# Mutating an antibody Fv against Yersinia pestis TyeA

The target is protein TyeA from Yersinia pestis: MAYDLSEFMGDIVALVDKRWAGIHDIEHLANAFSLPTPEIKVRFYQDLKRMFRLFPLGVFSDEEQRQNLLQMCQNAIDMAIESEEEELSELD

The starting Fv, with its heavy chain (HC) and light chain (LC) each numbered sequentially: VH: QVQLVQSGAEVKKPGSSVKVSCKASGYTFSINIYSWVRQAPGQGLEYLGIIIPILDTTNYNEKFKGRVTITADKSTSTAYMELSSLRSEDTAVYYCARIEDDPSNPGLLVEVWGQGTMVTVSS VL: DVVMTQSPLSLPVTLGQPASISCRSSQSLLKDYGDTNLYWFQQRPGQSPRRLIYELSIRASGVPDRFSGSGSGTDFTLKISRVEAEDVGVYYCMQFVGDHRTFGQGTKLEIK

Modelled complex:
Amino acid sequence: MAYDLSEFMGDIVALVDKRWAGIHDIEHLANAFSLPTPEIKVRFYQDLKRMFRLFPLGVFSDEEQRQNLLQMCQNAIDMAIESEEEELSELD
Amino acid sequence: QVQLVQSGAEVKKPGSSVKVSCKASGYTFSINIYSWVRQAPGQGLEYLGIIIPILDTTNYNEKFKGRVTITADKSTSTAYMELSSLRSEDTAVYYCARIEDDPSNPGLLVEVWGQGTMVTVSS
Amino acid sequence: DVVMTQSPLSLPVTLGQPASISCRSSQSLLKDYGDTNLYWFQQRPGQSPRRLIYELSIRASGVPDRFSGSGSGTDFTLKISRVEAEDVGVYYCMQFVGDHRTFGQGTKLEIK
């Protein structure tokens, strides 16, 4: 089951409005949309990171906030990849 | 399949303005982000700007800041690029592109491109 | 501003042979926690551009595996392992860093 990125746009914009985002804010977004596998979560977090990279710099309050969001996206990607690898290892 | 159809070719005098439209069809849902690129005859590609309607935000290449305006109409799935104070150097093919999710490459956004609109500026 | 320099600007190639196009940036494109902001576009004669390669090395949907991208933070290469007639056109590298997006000058690939 694929997700439709247009359904997430409002919530993606809300992350930009936060002064500080933690990993839980990123994971909460994915969980709110019931993404079913680590595989699909990796794709979602990669799209999210790419979306923030596409946004003009003036959308962010400063470069530190922008880098915070990108770092948290990357952390979520890395964690989801580890979960995917663990699931594949268990199937072997 | 998303298609982008741009308005037809235009011939303009120096000092006037041109507005090129770009209509999307074939999808029910879209992230609705458009970018514009131009190409002078025999020359390379040149970025003009991007619009992100949900952020109510545009960003323009500094070379064109003050002369270019990019807008979008969500209800008609149409983006517009207007270039004012036209000069002969603005003669080019103007392309729109819409950002889409790439179903074949996880975590990747792609562009779907319009067919281009020739704008000729001459006296 | 980041300057993108391509070489060669004209590349005549014998059908079936490899081709290699170089692109160099004036500053590192390795940004944003490991992403490389380098893209390759193809424009066939009379057509709109299309993206071939995302983020250094990721092939776009429908791009044959004979196309590959590689490089470092400032030096990048697009390779075509075996040139076919449909590969004729102009190839552009593009960078984006922050709000700036700039293309290289283009490399015109022709069959000898």

Nothing here is measured experimentally; both the structures and the effects on binding are computational predictions.

## 1. LC Asp32 to Ile

Problem: LC Asp32, in CDR-L1, forms salt bridges with target Arg53 and Arg66, makes a backbone hydrogen bond to Lys49, and rests against Arg53 and Leu70. Can mutating it to Ile be expected to benefit binding?

Solution: No, it is predicted to be very detrimental, and the starting design remains the running best. The mutant cannot be placed reliably on the target. Ile probably leaves the arginines short of a charged partner.

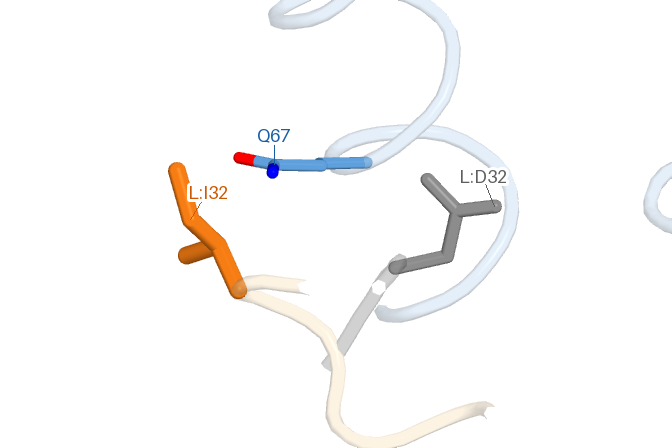
LC Asp32 (gray) to Ile (orange) with target Gln67 (blue), the old binder overlaid on the new pose. Throughout, dashed lines are the polar contacts of just the one model drawn; the description keeps to bonds found in a majority of the models.

## 2. LC Asp99 to Glu

Problem: In CDR-L3, LC Asp99 touches target Pro56 and Leu57 and hydrogen-bonds to the Leu57 backbone. Is the Glu mutant predicted to bind less well than the running best?

Solution: Yes, less well in the prediction, and its pose is uncertain. The charge is unchanged, so the longer side chain may simply fit this target loop poorly.

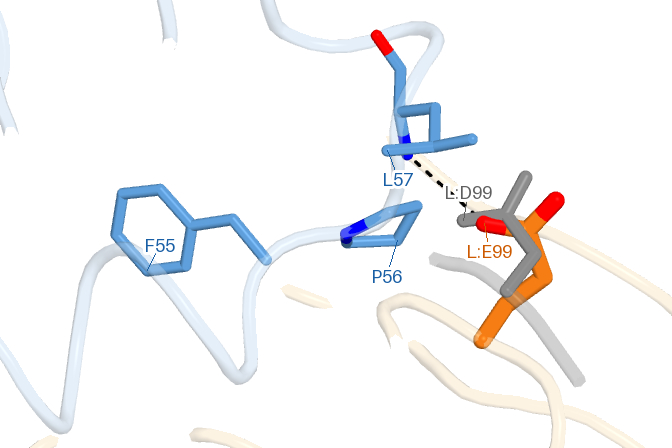
LC Asp99 to Glu, with target Phe55, Pro56 and Leu57.

## 3. LC Asn37 to Glu

Problem: LC Asn37, in CDR-L1, hydrogen-bonds to target Arg53. Is the Glu version a better predicted binder than the running best?

Solution: No, it is predicted to be poorer, and no dependable pose emerges. Glu could in principle pair with arginine, but it may be too long here, or repel the LC acids already surrounding Arg53.

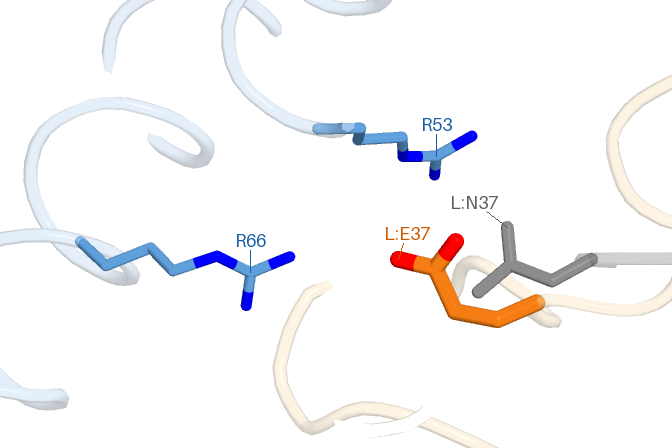
LC Asn37 to Glu, with target Arg53 and Arg66.

## 4. LC Lys31 to Asp

Problem: LC Lys31, in CDR-L1, has no consistent contact with the target. Does mutating it to Asp favour or disfavour predicted binding?

Solution: It strongly disfavours predicted binding and leaves the pose unresolved. Direct contacts do not explain this. Possibly another negative charge near LC Asp32 and Asp35 distorts their loop.

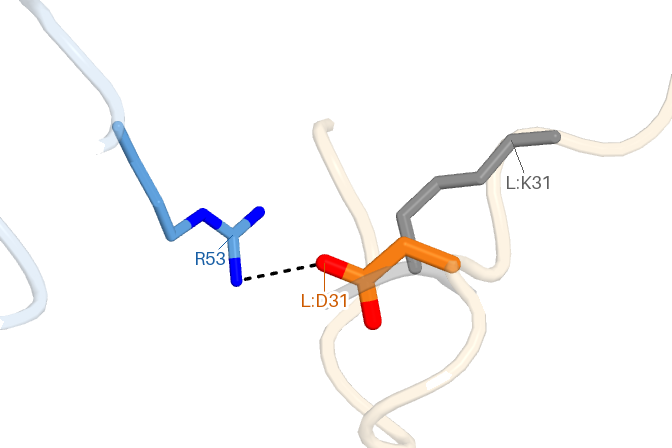
LC Lys31 to Asp, with target Arg53.

## 5. LC Phe96 to Asn

Problem: LC Phe96, in CDR-L3, lies against target Arg53. Is the Asn mutant expected to lose affinity?

Solution: Yes, much of the predicted affinity is lost, and the binder's placement becomes unreliable. An aromatic ring offers arginine a broad surface to lean on, which small, polar Asn probably cannot replace.

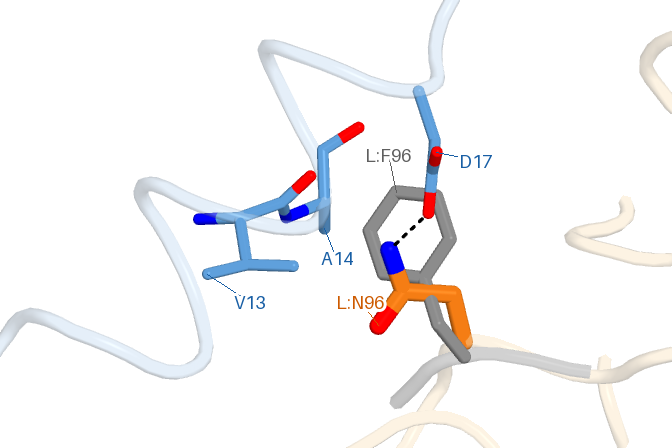
LC Phe96 to Asn with target Val13, Ala14 and Asp17, the old binder overlaid on the new pose.

## 6. HC Asp101 to Phe

Problem: HC Asp101, in CDR-H3, sits near another negative charge, target Asp47. Is mutating it to Phe estimated to strengthen, weaken or preserve binding?

Solution: It greatly strengthens predicted binding, and this mutant becomes the running best. The ring packs against target Phe8, Phe44, Asp47, Leu48 and Met51. HC Pro103 also gains contact with target Phe8 and Phe33, although HC Gly107 loses its backbone hydrogen bond to target Arg50. The mutation probably both relieves repulsion and fills a largely hydrophobic patch.

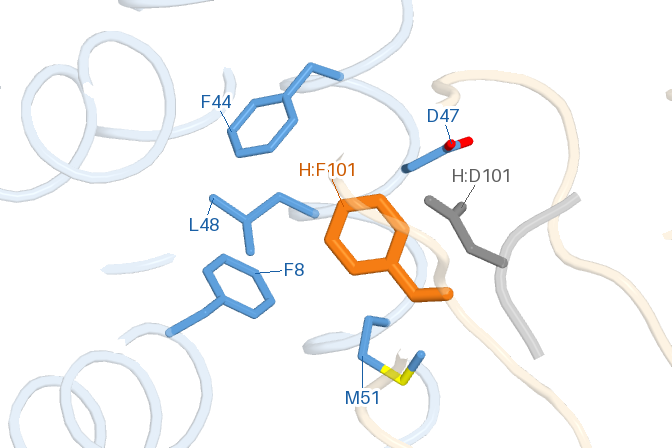
HC Asp101 to Phe with target Phe8, Phe44, Asp47, Leu48 and Met51, the old binder overlaid on the new pose.

## 7. HC Phe29 to Ser

Problem: In the running best, HC Phe29 of CDR-H1 touches target Leu5. Can mutating it to Ser be regarded as beneficial for modelled binding?

Solution: No, it is predicted to be inconsequential and is not kept. Ser makes no lasting target contact, but HC Ile31 now meets target Leu5 and HC Ser30 hydrogen-bonds to target Ser6, which may compensate.

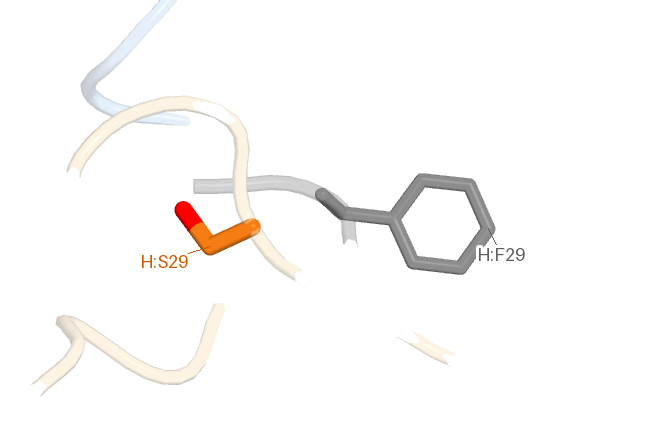
HC Phe29 to Ser, the old binder overlaid on the new pose, with no target residue near enough to draw.

## 8. LC Tyr54 to Asp

Problem: The framework residue LC Tyr54 leans on target Arg50. Is the Asp mutant expected to bind less well than the running best?

Solution: No, it is predicted to bind about as well, and Tyr stays. Asp forms a salt bridge with Arg50, apparently an even trade for the ring's packing.

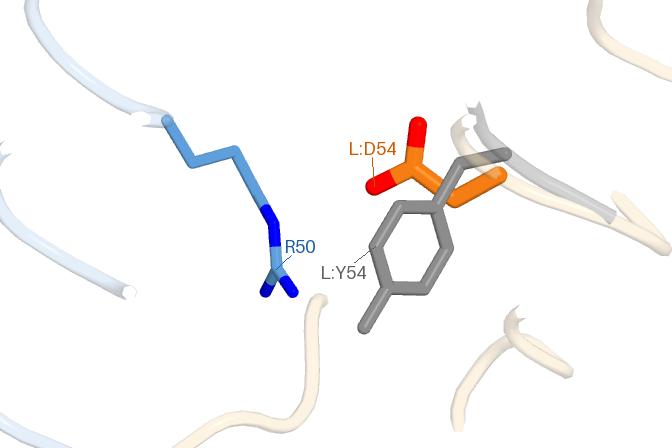
LC Tyr54 to Asp, with target Arg50.

## 9. LC Tyr33 to Thr

Problem: LC Tyr33, in CDR-L1, hydrogen-bonds to the backbone of target Gln67 and lies along Leu70 and Gln71. Is the Thr version a better predicted binder than the running best?

Solution: No, they are computed to be on par, so Thr is not adopted. It only grazes target Lys49 and Gln71, suggesting that the ring's contacts are dispensable.

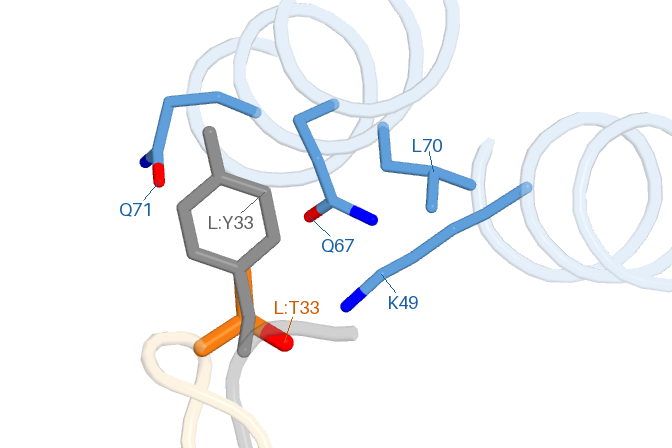
LC Tyr33 to Thr, with target Lys49, Gln67, Leu70 and Gln71.

## 10. HC Phe101 to Val

Problem: HC Phe101, in CDR-H3, contacts target Phe8, Phe44, Asp47, Leu48 and Met51. Does mutating it to Val favour or disfavour computed binding?

Solution: It disfavours computed binding, so Phe is retained. Val touches only target Leu5. Removing the original negative charge thus seems only part of Phe's advantage, and reaching the hydrophobic patch probably takes a large side chain.

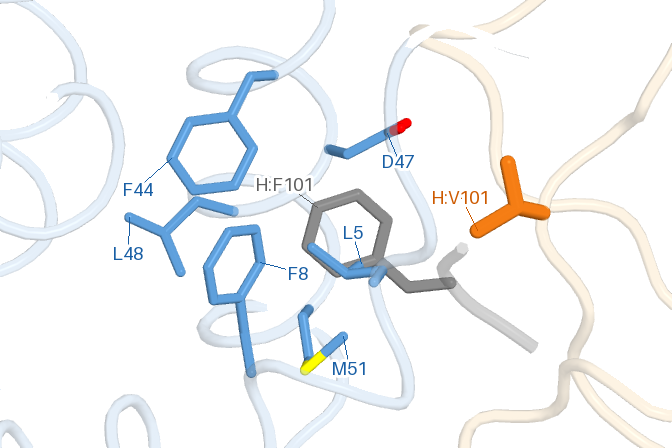
HC Phe101 to Val, with target Leu5, Phe8, Phe44, Asp47, Leu48 and Met51.

## 11. LC Glu55 to Gln

Problem: LC Glu55, in CDR-L2, packs against target Arg50 and forms salt bridges with it and Arg53. Is the Gln mutant expected to lose affinity?

Solution: No, predicted affinity is preserved, and the running best is unchanged. Gln hydrogen-bonds to Arg50, while HC Leu108 and Leu109 gain backbone hydrogen bonds to target Asp47. These may offset the missing salt bridges.

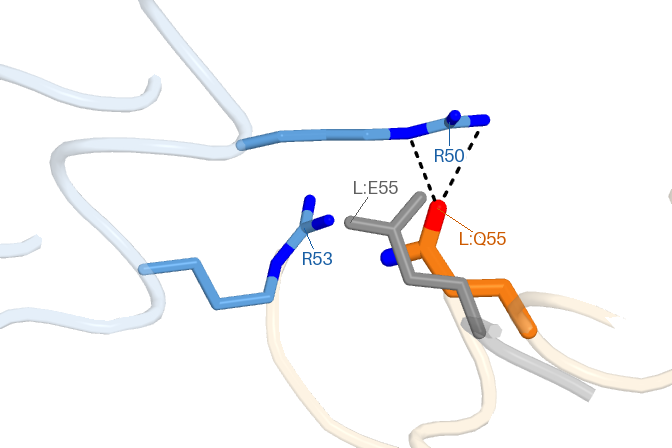
LC Glu55 to Gln, with target Arg50 and Arg53.

## 12. LC Tyr33 to Asn

Problem: LC Tyr33 of CDR-L1 meets target Leu70, Gln71 and the Gln67 backbone. By the best estimate, does Asn here strengthen, weaken or preserve binding?

Solution: It preserves predicted binding and is not carried forward. Asn hydrogen-bonds to Gln67 and touches Gln71. Together with the Thr mutant, this suggests that a small polar residue suffices.

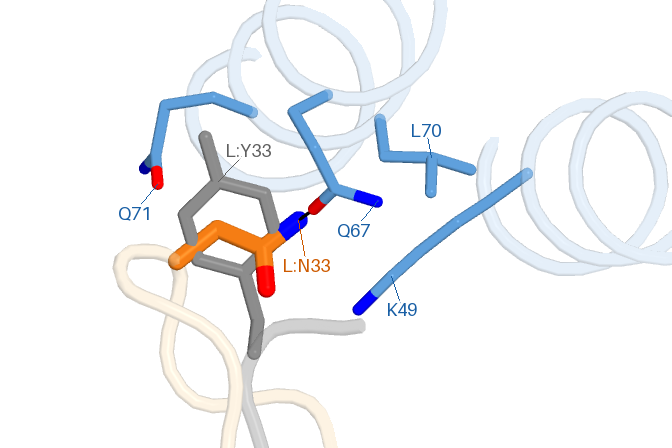
LC Tyr33 to Asn, with target Lys49, Gln67, Leu70 and Gln71.

## 13. LC Ile58 to Gln

Problem: LC Ile58, in CDR-L2, just brushes target Arg50. Can mutating it to Gln be expected to benefit engagement of the target?

Solution: No, the predicted effect is negligible, and Ile stays. Gln hydrogen-bonds to Arg50, but such a bond may do little more than replace one with water.

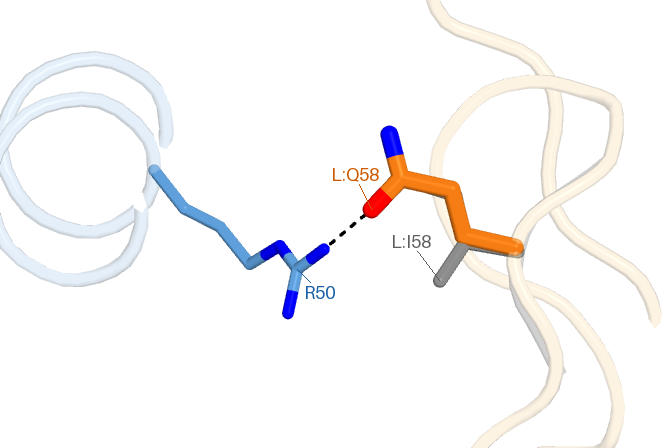
LC Ile58 to Gln, with target Arg50.

## 14. HC Ile31 to Tyr

Problem: HC Ile31, in CDR-H1, nestles against target Met9, Ile12, Met51 and Phe55. Is the Tyr mutant predicted to bind less well than the running best?

Solution: No, about as well in the prediction, and it is not kept. Tyr holds the same partners and adds target Phe8, but HC Phe101 loses target Phe44 and HC Ile99 loses target Leu54. The extra bulk may merely redistribute the packing.

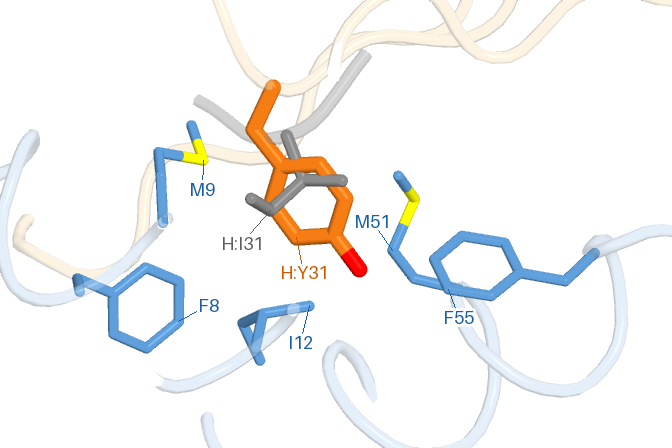
HC Ile31 to Tyr, with target Phe8, Met9, Ile12, Met51 and Phe55.

## 15. HC Leu108 to Glu

Problem: HC Leu108, in CDR-H3, makes only glancing contact with target Asp47 and Arg50. Is the Glu version a better predicted binder than the running best?

Solution: Yes, it is predicted to be slightly better and becomes the running best. Glu only skims the like-charged Asp47, which does not explain the gain. Shifts elsewhere, such as HC Phe101 meeting target Arg50, may contribute.

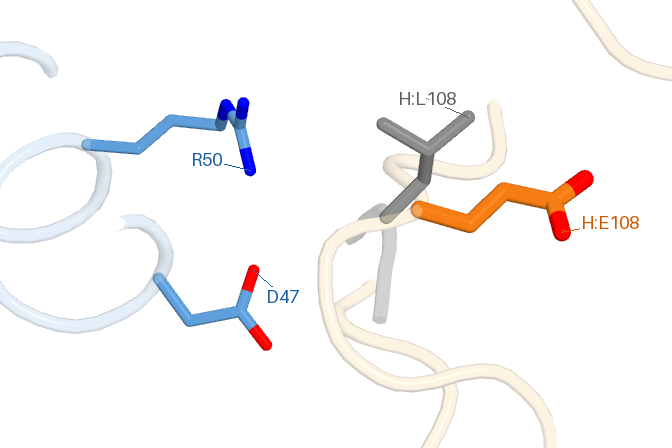
HC Leu108 to Glu, with target Asp47 and Arg50.

## 16. HC Pro103 to Phe

Problem: In the running best, HC Pro103 of CDR-H3 rests against target Asp4. Does mutating it to Phe favour or disfavour modelled binding?

Solution: It favours modelled binding, and the mutation is kept. The new ring contacts target Phe8, Phe33, Phe44, Asp47, Leu48 and Met51, while HC Phe101 now lies against target Asp47, Arg50, Met51 and Leu54. Together the rings probably cover more hydrophobic surface than one alone.

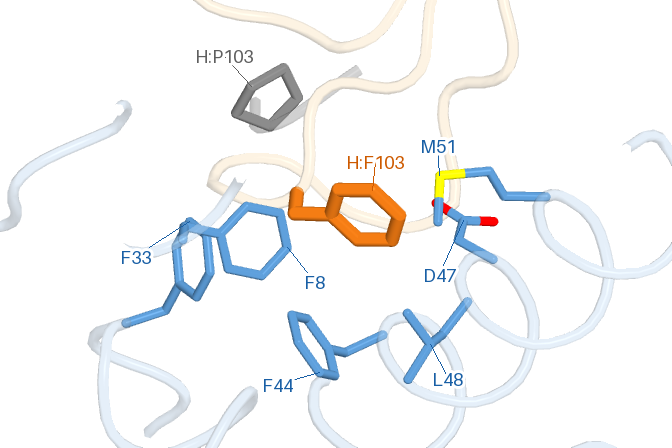
HC Pro103 to Phe with target Phe8, Phe33, Phe44, Asp47, Leu48 and Met51, the old binder overlaid on the new pose.

## The best design and what TyeA wants

The best design overall combines HC Asp101 to Phe, HC Leu108 to Glu and HC Pro103 to Phe. It has a confidently modelled interface and is predicted to bind far better than the start.

Its sequence: VH: QVQLVQSGAEVKKPGSSVKVSCKASGYTFSINIYSWVRQAPGQGLEYLGIIIPILDTTNYNEKFKGRVTITADKSTSTAYMELSSLRSEDTAVYYCARIEFDFSNPGELVEVWGQGTMVTVSS VL: DVVMTQSPLSLPVTLGQPASISCRSSQSLLKDYGDTNLYWFQQRPGQSPRRLIYELSIRASGVPDRFSGSGSGTDFTLKISRVEAEDVGVYYCMQFVGDHRTFGQGTKLEIK

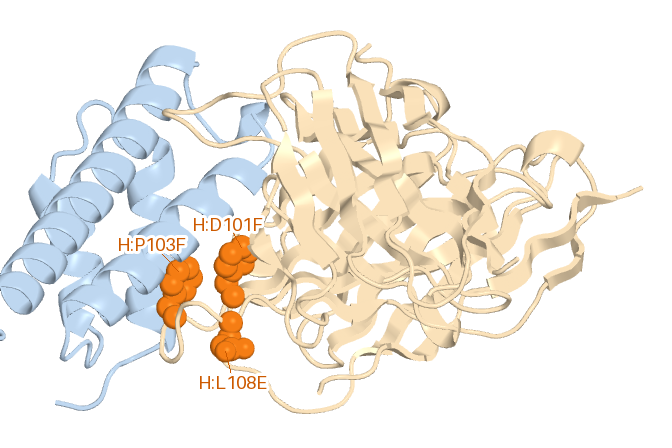
The whole final complex, with the target pale blue, the binder pale orange and the side chains that differ from the start as orange spheres.

The predictions favour large aromatic side chains at HC 101 and 103, facing the mostly hydrophobic helical surface around target Phe8, Phe44, Leu48 and Met51. At HC 101, both Asp and Val do worse than Phe. HC Ile31, Ile52, Ile54 and Leu55 extend the nonpolar contact towards target Met9, Val13 and Phe55, although of these only Ile31 is varied. Glu at HC 108 is a slight, unexplained preference.

Around target Arg53, the predictions favour keeping acidic LC Asp32, neutral polar LC Asn37 and aromatic LC Phe96. At the target's Pro56 and Leu57 loop, they prefer short LC Asp99 to Glu. They also argue against adding acids just because this side of the target is basic: Asp at LC 31 and Glu at LC 37 both weaken predicted binding.

HC 29 and 31 and LC 33, 54, 55 and 58 tolerate the single mutations tried, but a new hydrogen bond, salt bridge or larger ring there brings no predicted gain.